Scientist: What is the target?

Colleague: It is a GNAT-family acetyltransferase from Bacteroidota, possibly just one domain of the protein. The site spans a helical surface, neighbouring strands and a few loop residues.

Scientist: The binder is a nanobody, and both chains are numbered sequentially, without an antibody scheme.

The target sequence is: MQAWHGKQVGQLLYEKAIQIARERELEYVWLGVWEENTRALRFYEKNGFSPFDKHIFKLGNDEQTDIMVKKSLK

The starting nanobody is: QVQLVESGGGSVQAGGSLRLSCAASGNTKALLVMGWFRQGPGKEREGVASIYTRDGTTYYTDSVKGRFTISQDNAKNTIYLQMNSLKPEDTAMYFCAGRTFIIQLPLVVELFEYWGRGTQVTVSS

Structure prediction before any mutation:
Amino acid sequence: MQAWHGKQVGQLLYEKAIQIARERELEYVWLGVWEENTRALRFYEKNGFSPFDKHIFKLGNDEQTDIMVKKSLK
Amino acid sequence: QVQLVESGGGSVQAGGSLRLSCAASGNTKALLVMGWFRQGPGKEREGVASIYTRDGTTYYTDSVKGRFTISQDNAKNTIYLQMNSLKPEDTAMYFCAGRTFIIQLPLVVELFEYWGRGTQVTVSS
């Protein structure tokens, strides 16, 4: 059972992150998200982020992949 | 869904060293960044150091560079803060924090999702 699957995960944090990035005059915001965090990946896609890379890591016997996405702030 | 527990705080004379630990439990594979923050008497909470848990890339605030080292043991889901050459100004409650995404804003308090209860570090002159 996933306790948070119906929540708007990360909306407030995302909005704060964009606010800070604009205040610091960044041309792009990039971020990475665990590939199994599919709700977050769909959220970022809807908010104009596009995938540009994958980072694959061996952590013990596990392999974990993070999806890298970016958005231009214009 | 993620719990963070700090340990290792205490009192030390200026010039001394302490090592803090933070054990994470729960859905720890989702934690892409962990870090240390601190709050001194009458001050705002500030970032100290953070680490990208996947590849070990680290970030430090300027006032601790060269003196503090963040590290991790992924097998134990634990991060550490080795604090050397301690100064009275380092006196603070130290907090472990974590978040589920990496972004080019590595030490921003408002962007961390999970927090420990803190451990006190006191440095006497």

How do they meet?

Colleague: The nanobody's CDR3 lies along target strand residues Y28 to G32 and reaches the helix running through L13 and R24. CDR1 and CDR2 meet the target around W34, F57 and D66. All structures and binding changes here are computed predictions, not measurements. Each trial is compared with the baseline, the best design so far.

Scientist: What does Q104→G in CDR3 do?

Colleague: It ranks far worse. The glutamine rests against target L26 and W30 and hydrogen-bonds to the backbone of Y28 and W30. With glycine, the nanobody cannot be placed reliably. Losing a side chain that pairs with the strand probably removes an anchor.

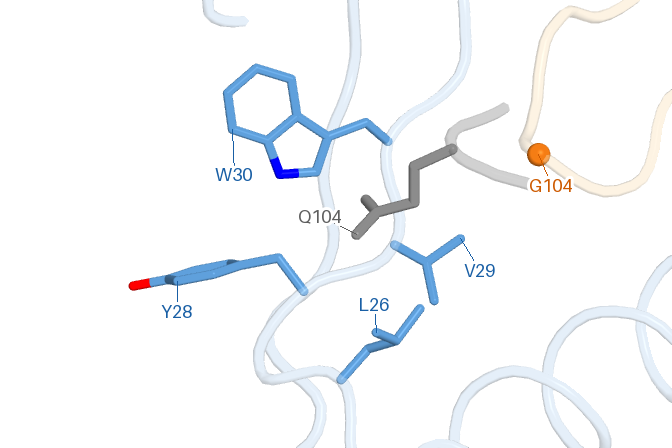
Q104→G near target L26, Y28 and W30, with the old side chain gray, the new one orange and target residues blue. These views use one predicted model apiece and draw its polar contacts as dashes; the text counts only contacts that most of the models share.

Scientist: What about R54→L + F101→D + I102→M + Q104→W?

Colleague: That is predicted to impair binding severely, and the pose becomes uncertain. In the baseline, R54 of CDR2 forms a salt bridge with target D66. In CDR3, F101 grazes the target, I102 pairs backbones with target G32, and Q104 bonds to the strand. Leucine cannot form the bridge and tryptophan cannot copy glutamine's amide, but no single edit can be blamed.

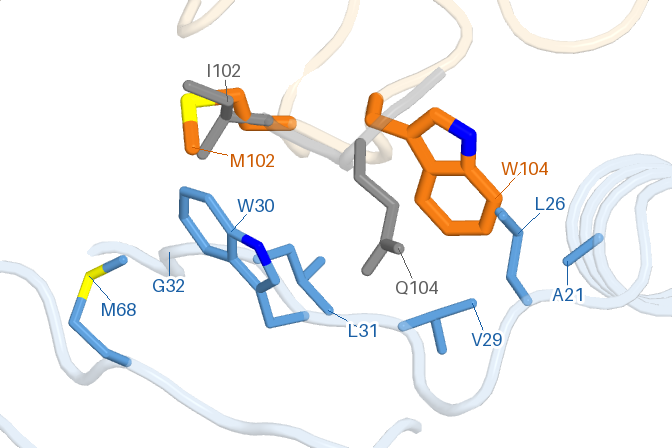
Q104→W and I102→M near target L26, W30 and G32.

Scientist: And R54→A alone?

Colleague: Computed binding goes down. Arginine lies against target F57 and offers its positive charge to D66. Alanine has neither the reach nor the polarity, which may be why no dependable pose emerges.

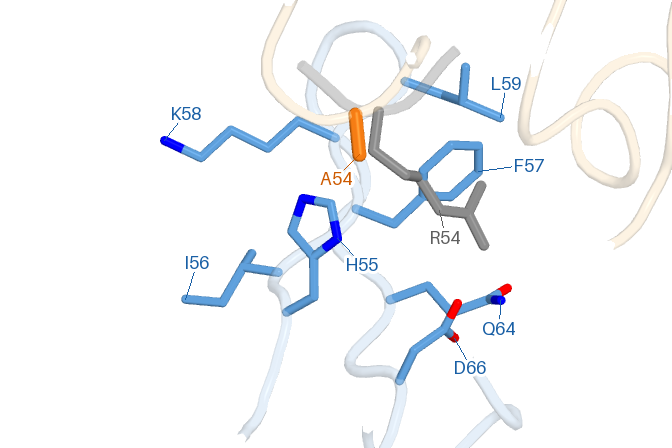
R54→A near target F57, Q64 and D66.

Scientist: How does I102→D fare?

Colleague: It ranks worse. The backbone hydrogen bond to target G32 survives, but isoleucine's packing against that glycine is gone. A carboxylate is costly to strip of water and probably makes a poor cover for the strand.

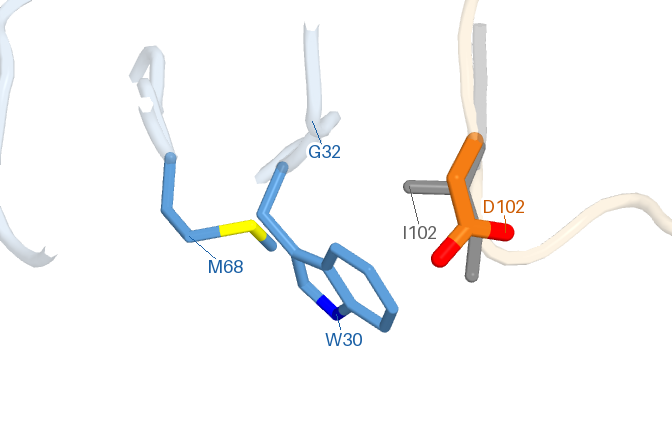
I102→D near target W30 and G32.

Scientist: What happens with I103→M, next along CDR3?

Colleague: It is predicted to improve binding, so it enters the baseline. Isoleucine touches target V29 and L31, whereas methionine keeps L31 and trades V29 for A17 on the helix. Its longer, flexible chain seems to suit the nonpolar space between strand and helix, even though nanobody D55 loses contact with target F57.

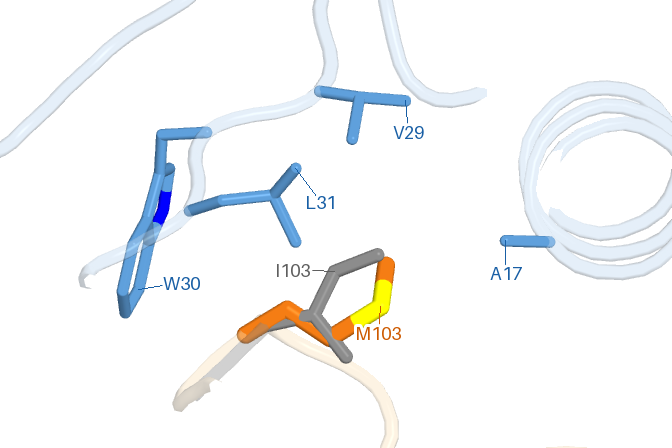
I103→M near target A17, V29 and L31.

Scientist: What does R54→H do on that baseline?

Colleague: The design is predicted to bind much more weakly, with no trustworthy placement. Arginine here touches target F57 and Q64 as well as bridging to D66. Histidine is shorter and mostly neutral, so it may not replace those interactions in these surroundings.

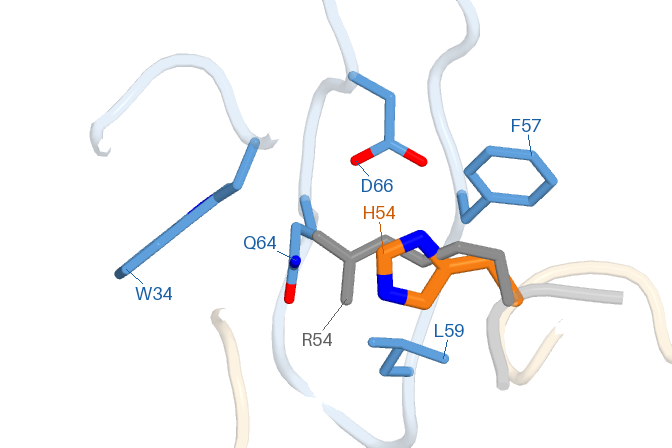
R54→H near target F57, Q64 and D66.

Scientist: And I102→T?

Colleague: That is predicted to diminish binding. Threonine retains the backbone pairing with target G32 and adds a hydrogen bond to that residue's backbone, but loses isoleucine's packing on W30 and G32. The extra bond apparently does not repay the lost nonpolar contact.

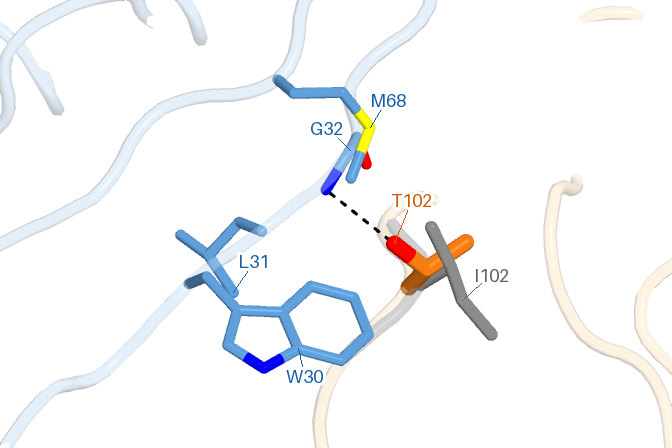
I102→T near target W30 and G32.

Scientist: What comes of K29→H + R54→G + L111→T + E113→Y?

Colleague: The combination ranks far worse, and its pose is unresolved. It removes the salt bridges from CDR1's K29 to target D62 and from R54 to target D66. It also replaces CDR3's L111, which covers target L13, K16 and A17, and E113, which touches L13. Both ends of the interface change, so the cause cannot be isolated.

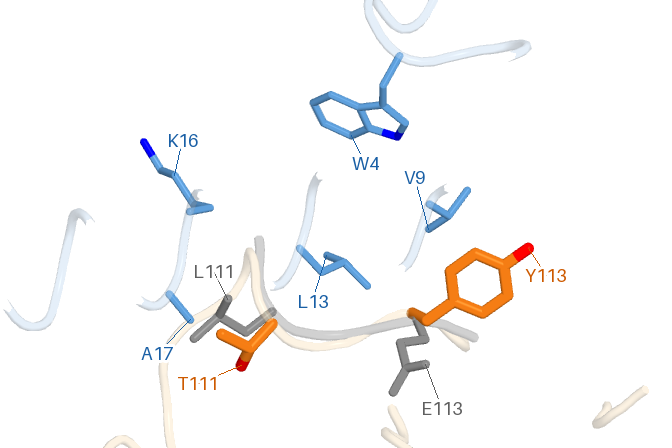
E113→Y and L111→T near target L13, K16 and A17.

Scientist: What about E113→Q by itself?

Colleague: Computed binding is about the same, so the baseline keeps glutamate. Both similarly shaped side chains lean on target L13, suggesting that the charge matters little here.

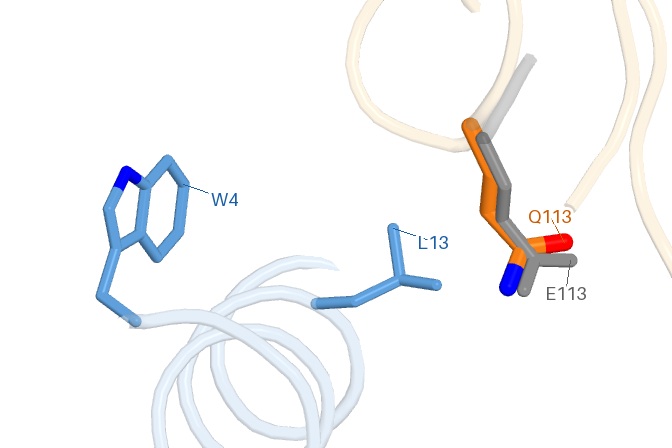
E113→Q near target W4 and L13.

Scientist: How does L32→Q in CDR1 turn out?

Colleague: It ranks worse. Leucine sits against target G32, V33 and D66, while glutamine only brushes D66. Nanobody K29 also loses its contacts with target W34 and Q64 and its bridge to D62. The nonpolar leucine may help seat the whole loop.

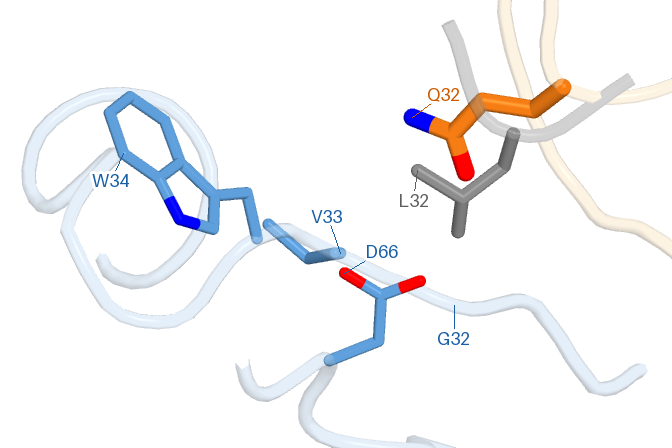
L32→Q near target G32, V33 and D66.

Scientist: And L105→I in CDR3?

Colleague: This design is predicted to bind more tightly and becomes the baseline. The side chain stays on target I20 but exchanges R24 for A21. Nanobody V108 and L111 now reach I20 too, and Q104 gains a hydrogen bond to the target's W30 backbone. Branching closer to the backbone may settle the loop more snugly on the helix.

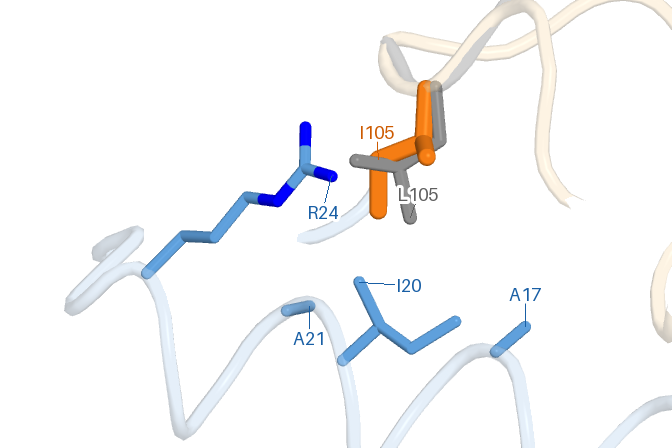
L105→I near target I20, A21 and R24.

Scientist: What does R54→N do?

Colleague: Computed binding drops sharply. Asparagine still touches target F57, but the salt bridge to D66 becomes a hydrogen bond and the Q64 contact disappears. Nanobody Y52 comes off F57, and nanobody L32 and I102 lose their packing with target G32. New contacts from nanobody K29 to target Q64 and from I105 to target L26 evidently fail to compensate.

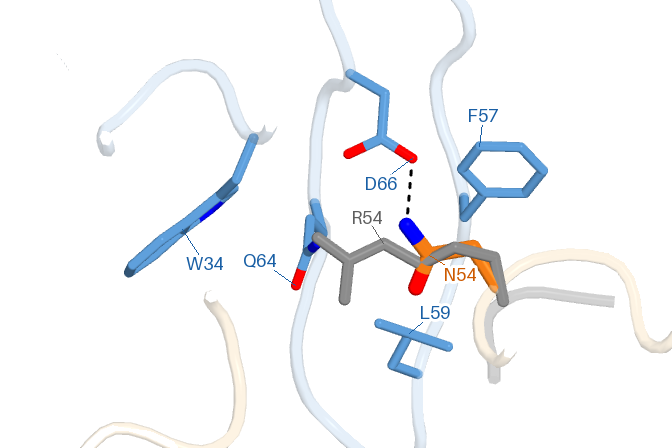
R54→N near target F57, Q64 and D66.

Scientist: What about I102→T again, now with I105 present?

Colleague: It ranks worse here too. Only the backbone bond to target G32 remains, without the packing against W30 and G32, so the likely cost is again lost coverage of the strand.

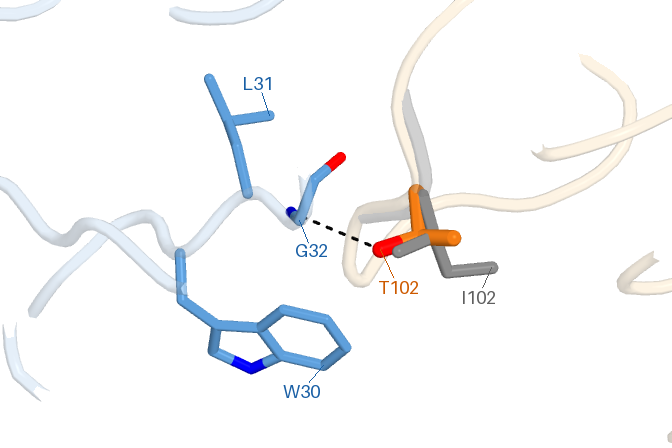
I102→T near target W30, L31 and G32.

Scientist: How about V33→D + Y52→N + R54→H + I102→T?

Colleague: Together they are predicted to boost binding, and all are carried forward. Nanobody position 33, in CDR1, has no lasting target contact before or after. In CDR2, N52 gives up tyrosine's contact with target F57, while H54 rests on F57 and D66 and hydrogen-bonds to D66. T102 keeps both backbone pairing and packing with target G32, though not W30, and Q104 gains a hydrogen bond to W30.

R54→H and I102→T each ranked worse alone on earlier baselines, so context seems to matter. Perhaps the smaller N52 lets histidine settle, but the contacts do not explain the gain, and no edit can take the credit.

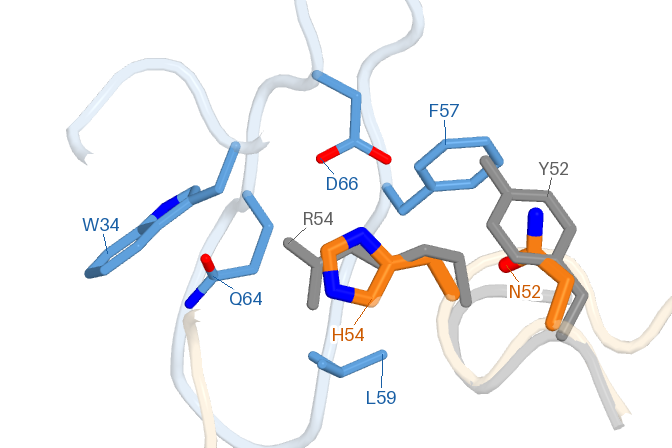
R54→H and Y52→N near target F57, Q64 and D66.

Scientist: What happens with F101→Y?

Colleague: The ranking is essentially unchanged, and phenylalanine stays. Tyrosine keeps target L31 but lets go of L13. Nanobody K29 picks up target L59, while D55 loses target F57 and Q104 loses a hydrogen bond to target W30. The added hydroxyl brings no evident advantage.

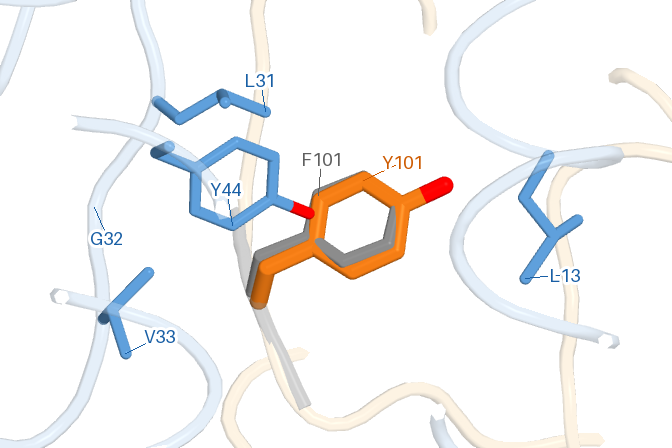
F101→Y near target L13, L31 and Y44.

Scientist: And K29→I?

Colleague: Computed binding goes up, and the edit joins the baseline. Lysine touches target W34 and forms a salt bridge with D62. Isoleucine gives up that bridge but nestles among W34, F57, L59 and Q64, while nanobody D55 loses contact with F57. Filling this largely hydrophobic patch appears to be worth more than the charge pair.

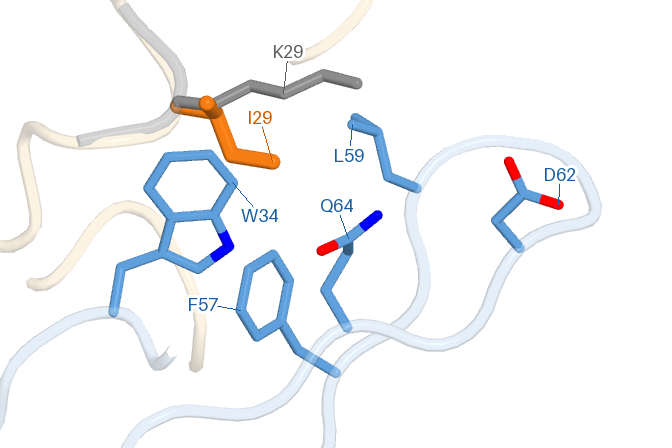
K29→I near target W34, F57, L59 and D62.

Scientist: What does T102→M do?

Colleague: It is predicted to impair binding greatly. The backbone bond to target G32 persists, but the packing there is lost, and nanobody L111 leaves target I20. Since methionine is nonpolar, hydrophobicity alone seems insufficient. A compact side chain branched near the backbone, like threonine or isoleucine, may fit the strand better.

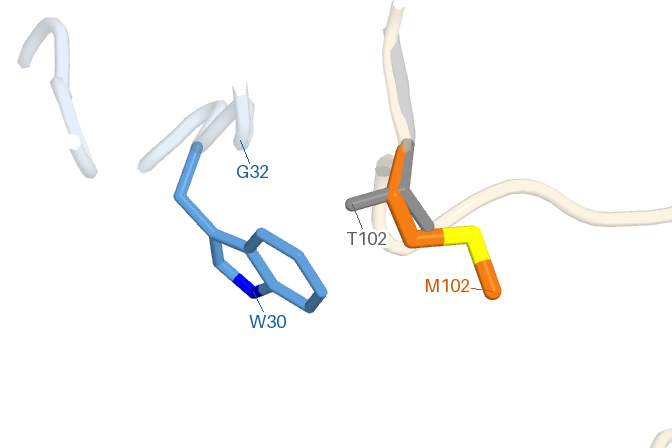
T102→M near target W30 and G32.

Scientist: Which design comes out best overall?

Colleague: The one carrying K29→I + V33→D + Y52→N + R54→H + I102→T + I103→M + L105→I. It ranks far better than the start and has a confidently predicted interface, though whether it really binds is unknown.

Its sequence is: QVQLVESGGGSVQAGGSLRLSCAASGNTIALLDMGWFRQGPGKEREGVASINTHDGTTYYTDSVKGRFTISQDNAKNTIYLQMNSLKPEDTAMYFCAGRTFTMQIPLVVELFEYWGRGTQVTVSS

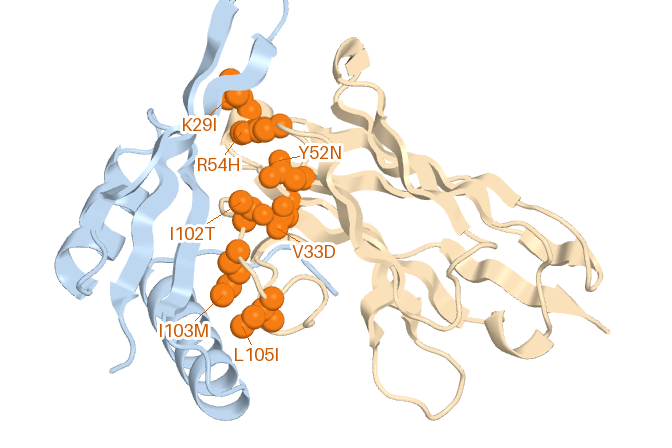
The final complex, with the target pale blue, the nanobody pale orange and side chains that differ from the start as orange spheres.

Scientist: So what does this target want from a binder?

Colleague: The predictions favor a CDR3 that grips both strand and helix. Along the strand, they favor glutamine at nanobody position 104, bonding to target Y28 and W30, and a compact branched residue at 102, paired with target G32. Toward the helix, they favor nonpolar side chains: M103 between target A17 and L31, and I105 on I20 and A21. Nanobody L111 also covers that helix, though it is never edited alone.

In CDR1, they favor hydrophobic residues, with I29 in the patch around target W34, F57 and L59, and L32 beside target V33. Nanobody position 54 does best lying on target F57 and bonding to D66, either as arginine or as histidine with its accompanying edits. Positions 101 and 113 tolerate the conservative edits tried.

The predictions argue against glycine at 104, aspartate or methionine at 102, glutamine at 32, and replacing R54 on its own with alanine, asparagine or histidine.